The target is 3-keto-L-gulonate-6-phosphate decarboxylase UlaD.

Target sequence: MSLPMLQVALDNQTMDSAYETTRLIAEEVDIIEVGTILCVGEGVRAVRDLKALYPHKIVLADAKIADAGKILSRMCFEANADWVTVICCADINTAKGALDVAKEFNGDVQIELTGYWTWEQAQQWRDAGIGQVVYHRSRDAQAAGVAWGEADITAIKRLSDMGFKVTVTGGLALEDLPLFKGIPIHVFIAGRSIRDAASPVEAARQFKRSIAELWG

Starting minibinder sequence: MVLEFFEKKLKKRIKDYSEEEQKKAKKILRDTLKWAIKKKLYKLPPSKFLSAFFEYLLKNYKYDEKLDPPILRVFFEVVTEKNYKELFK

All structures and binding effects described here were predicted by computation rather than measured.

## Round 1: Y63W and F76M

Compared with the starting design, the first parent, the binder carrying Y63W and F76M showed essentially no change in predicted affinity. In a binder loop, W63 still lay against target A52 but lacked the tyrosine's hydrogen bond to that residue's backbone. On helix 4, M76 covered target Y19, R23 and L53, as phenylalanine had. The preserved packing may explain the tolerance. Neither mutation was kept.

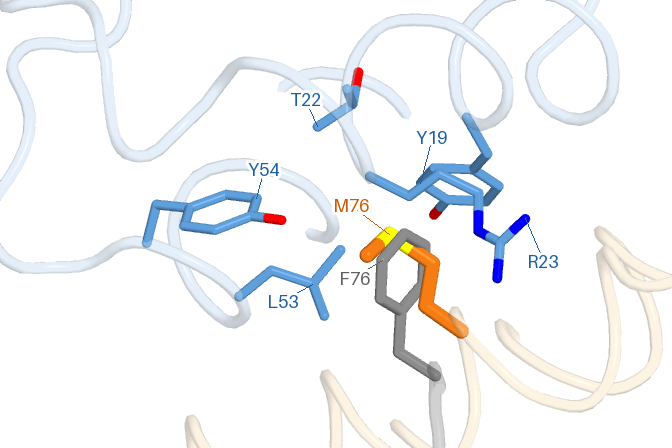
F76M beside target Y19, R23 and L53, with the old side chain in gray, the new one in orange and target residues in blue. Here and below, any dashes link polar atoms that lie close in one sampled model; the text counts only contacts that most of the models share.

## Round 2: E55N

Introducing E55N left the predicted affinity about the same. On helix 3, the glutamate had rested against target R48, whereas the asparagine hydrogen-bonded to it, and binder S51 gained a bond to target R45. Trading a charge for these bonds brought no evident advantage, and the parent stayed.

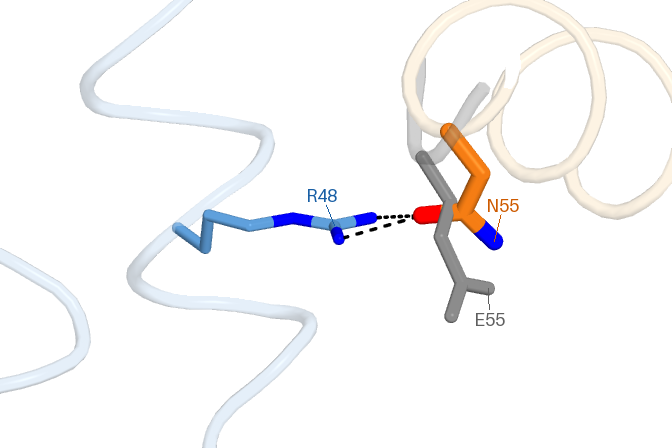
E55N beside target R48.

## Round 3: S47R and P69M

With S47R and P69M, predicted binding came out far weaker than for the parent. S47, on helix 3, had nestled against target M15, D16 and Y19, hydrogen-bonding to D16 through both backbone and side chain. P69, on helix 4, had touched target P55. The variant could not be placed reliably on the target, so its contacts are unknown. Arginine may have been too bulky for the serine's site, but either mutation could have been responsible, and both were dropped.

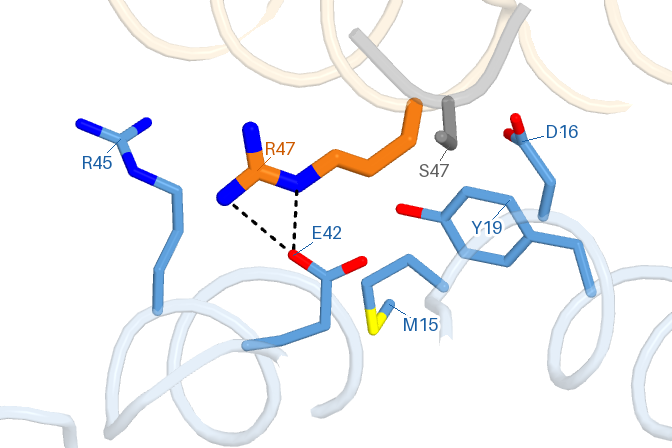
S47R with target M15, D16 and Y19.

## Round 4: R73Q

R73Q was predicted to favor binding. On helix 4, the arginine had formed a salt bridge with target E27 and leaned on L53 and Y54. Glutamine gave up the bridge but stayed against target L53 and hydrogen-bonded to its backbone, while binder Y63 gained contact with target P55. A shorter, neutral side chain bonding to the main chain apparently suited this site better than the ion pair. This variant became the parent.

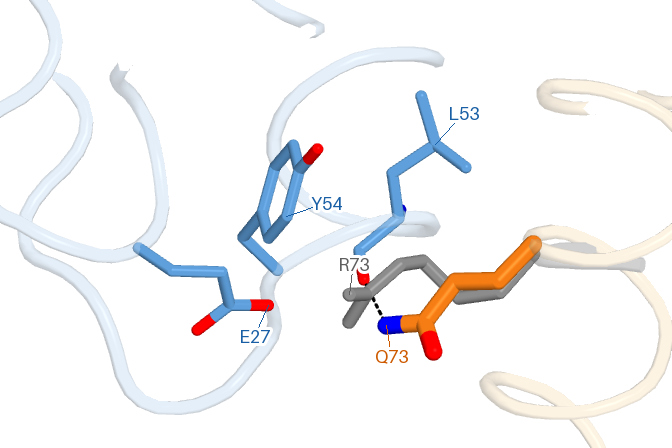
R73Q with target E27, L53 and Y54.

## Round 5: F5E and Y63F

Relative to the parent, the binder carrying F5E and Y63F lost predicted affinity. Position 5, on helix 1, made no lasting target contact with either side chain. F63 lost the tyrosine's hydrogen bond to target A52 and its packing against A52 and P55, and the salt bridge from binder E81 to target R23 also disappeared. These losses plausibly weakened the interface, and the pair was set aside.

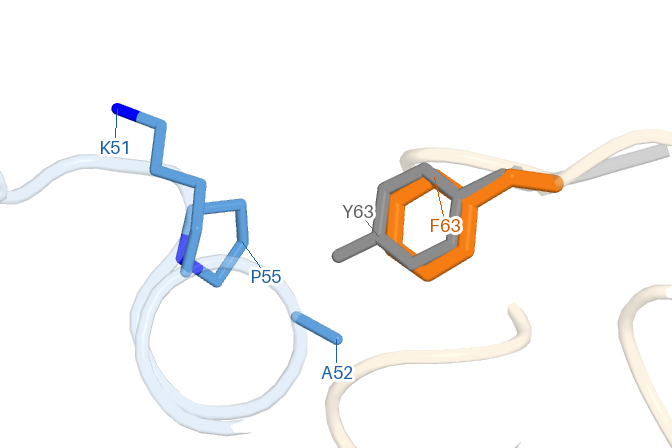
Y63F near target A52 and P55.

## Round 6: P46H and Y63V

Introducing P46H and Y63V sharply lowered the predicted affinity. On helix 3, H46 pressed against target D16, which proline had only grazed, while neighboring S47 lost contact with target Y19. V63 made no stable target contact, probably being too short to reach A52 and P55. The damage could have arisen at either site, and neither mutation was retained.

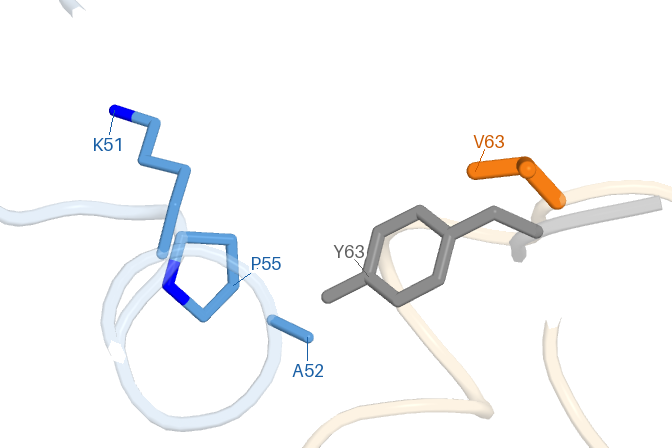
Y63V near target A52 and P55.

## Round 7: F76L

With F76L, modelled binding was about equal to the parent's. Leucine kept the contacts with target Y19 and L53 but not those with T22 and R23. Elsewhere, binder L58 reached target A52, and binder S47 drew away from target M15 and Y19. An aromatic ring therefore seemed dispensable at position 76, although the parent remained unchanged.

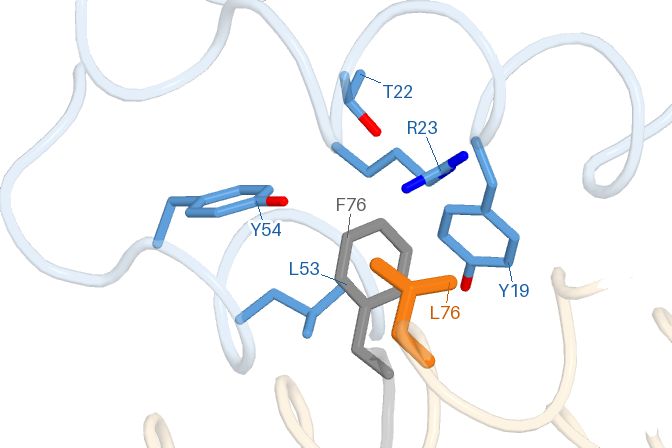
F76L among target Y19, T22, R23 and L53.

## Round 8: F76Y and E81G

The computed effect of F76Y with E81G was unfavorable. Y76 preserved most of the phenylalanine's packing and added hydrogen bonds to target T22 and the backbone of Y19 and R23. Glycine at binder loop position 81 removed the salt bridge to target R23. That loss may have outweighed the new bonds, though the tyrosine's own effect was not isolated. Both mutations were discarded.

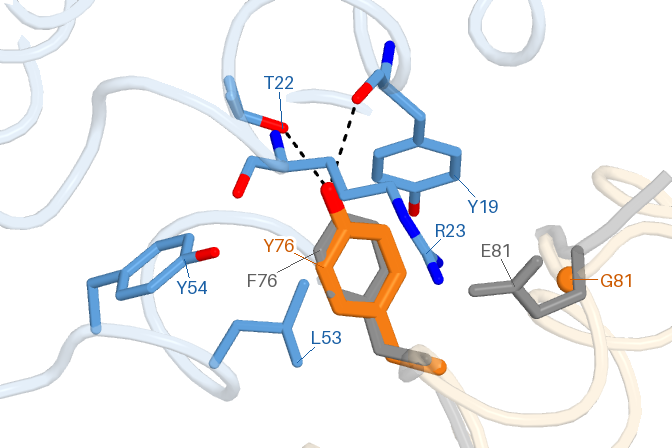
F76Y and E81G with target Y19, T22, R23 and L53.

## Round 9: L72M

Against the parent, the binder carrying L72M showed a loss of predicted affinity. On helix 4, both side chains touched target A52 and L53, so the direct contacts did not explain the result. Binder Y63 lost contact with target P55, hinting that the longer, more flexible methionine disturbed nearby packing. Leucine stayed.

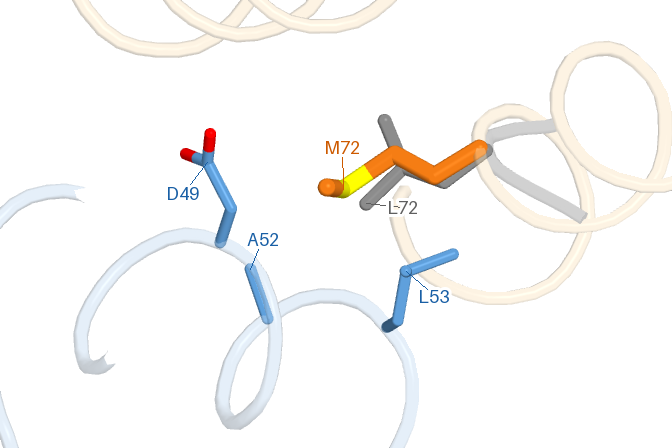
L72M beside target D49, A52 and L53.

## Round 10: E81Q

Introducing E81Q lowered the predicted affinity. The glutamate's salt bridge with target R23 gave way to a glancing contact. Because glutamine is similar in size but neutral, the charge probably mattered, a reading also consistent with round 8. E81 was retained.

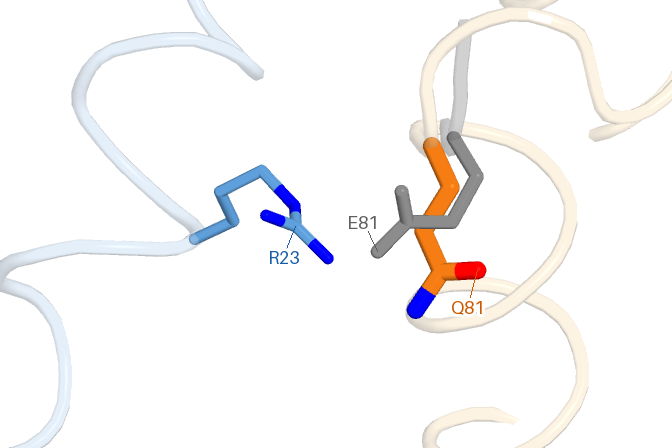
E81Q beside target R23.

## Round 11: F54I and Y63F

With F54I and Y63F, predicted binding came out stronger than for the parent. On helix 3, I54 kept contact with target D49 and exchanged L53 for A52. Nearby, binder S51 gained a hydrogen bond to target D49 and contact with R45. F63 held on to target P55 but lost its hydrogen bond and packing with A52.

Since Y63F had been part of an unfavorable pair in round 5, one possibility is that the smaller isoleucine let helix 3 settle more snugly. Neither mutation was tested alone, however, and both passed into the new parent.

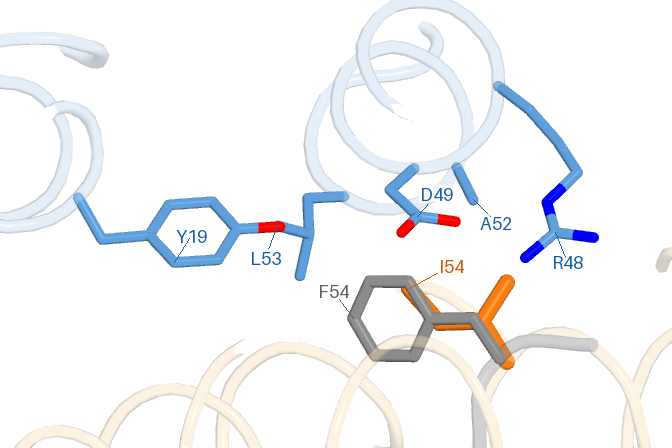
F54I with target D49, A52 and L53.

## Round 12: K38E

K38E was computed to be neutral for binding. Neither lysine nor glutamate at this helix 2 position engaged the target consistently, which probably explains why reversing the charge mattered little, although binder S51 lost contact with target R45. The mutation was not adopted.

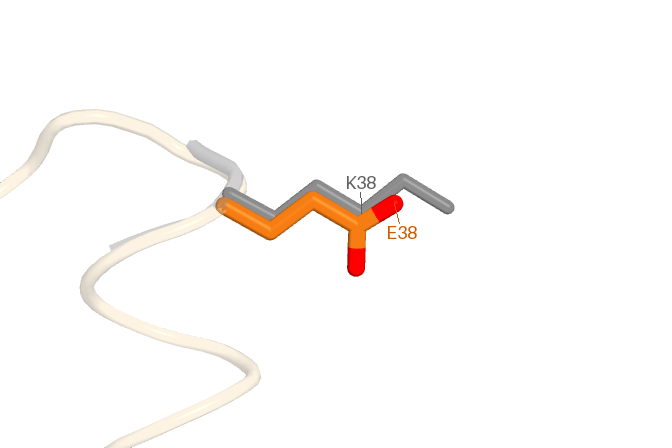
K38E, with no target residue near enough to be drawn.

## Round 13: F5E and F76L

Compared with the parent, the binder carrying F5E and F76L gained predicted affinity. Position 5 again had no persistent target contact, and L76 touched target Y19, R23 and L53, just as F76 had. The additions lay elsewhere, as binder F63 met target A52 and binder L72 met target L53.

This extra nonpolar packing may account for the gain. F76L alone had been neutral in an earlier parent, and F5E had belonged to an unfavorable pair, so the benefit may have depended on their combination or on the mutations from round 11. Both were carried forward.

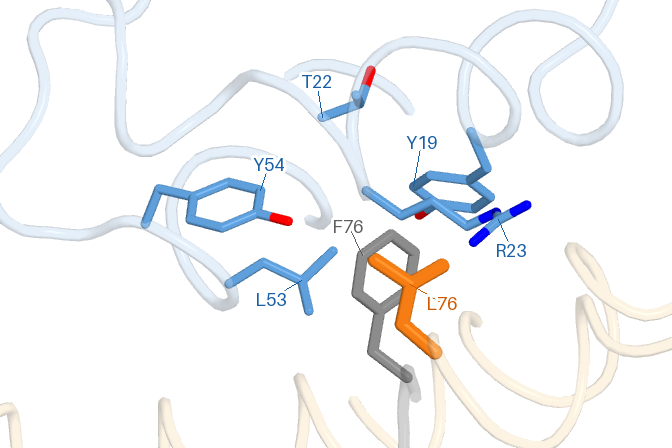
F76L with target Y19, R23 and L53.

## Round 14: S47T and L50F

Introducing S47T and L50F greatly reduced the predicted affinity. T47 kept the backbone hydrogen bond to target D16 but lost the side-chain bond and the contact with Y19. One turn along helix 3, F50 touched target Y19 and L53 as leucine had, while binder I54 lost contact with target A52. Added bulk at either position may have unseated the helix. The parent stood.

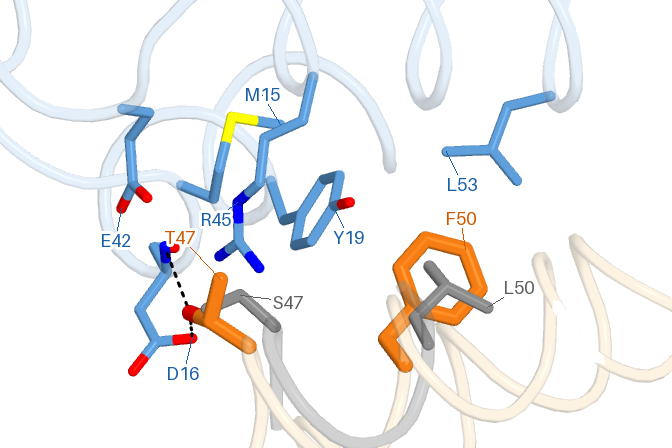
S47T and L50F with target M15, D16, Y19 and L53.

## Round 15: P69W

With P69W, modelled binding was far weaker than for the parent. Tryptophan kept the contact with target P55, reached H56 and hydrogen-bonded to the backbone of L53. However, binder L72 parted from target L53, and binder Q73 from target Y54. The large ring may have displaced its neighbors, or helix 4 may have needed proline's rigidity. The mutation was rejected.

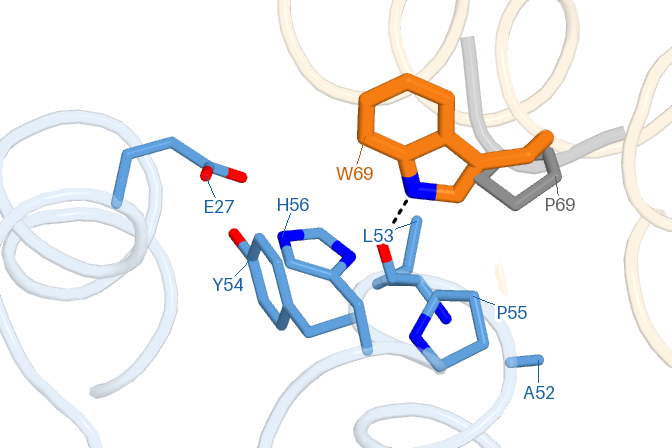
P69W with target L53, Y54, P55 and H56.

## The final design and the target's preferences

The best design came from round 13 and carried F5E, F54I, Y63F, R73Q and F76L. It was predicted to bind far better than the starting design, with a confidently modelled interface.

Final sequence: MVLEEFEKKLKKRIKDYSEEEQKKAKKILRDTLKWAIKKKLYKLPPSKFLSAFIEYLLKNYKFDEKLDPPILQVFLEVVTEKNYKELFK

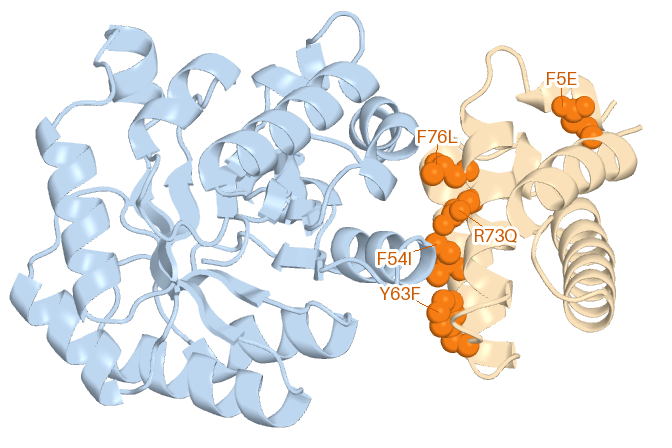
The final complex, with the target in pale blue, the binder in pale orange and side chains that differ from the start as orange spheres.

The predictions favor moderately sized hydrophobic side chains over target Y19, A52 and L53, supplied here by binder L50, I54, L72 and L76. Beside target P55, they favor proline at binder position 69 and an aromatic ring at 63, whose hydroxyl was dispensable in the final setting.

Around this nonpolar center, the preferred polar groups are a small serine at 47 bonding to target D16 and a glutamine at 73 bonding to the backbone of target L53. Binder S51, never varied, added bonds to target R48 and D49. A negative charge at 81 was favored opposite target R23, although that salt bridge was not among the final model's contacts.

The predictions argue against methionine at 72, tryptophan at 69 and a neutral residue at 81. With less certainty, because the mutations came in pairs, they also disfavor extra bulk at 47 and 50 and a short side chain at 63. Overall, they tend to favor side chains that fit without disturbing their neighbors over larger ones that merely add contacts.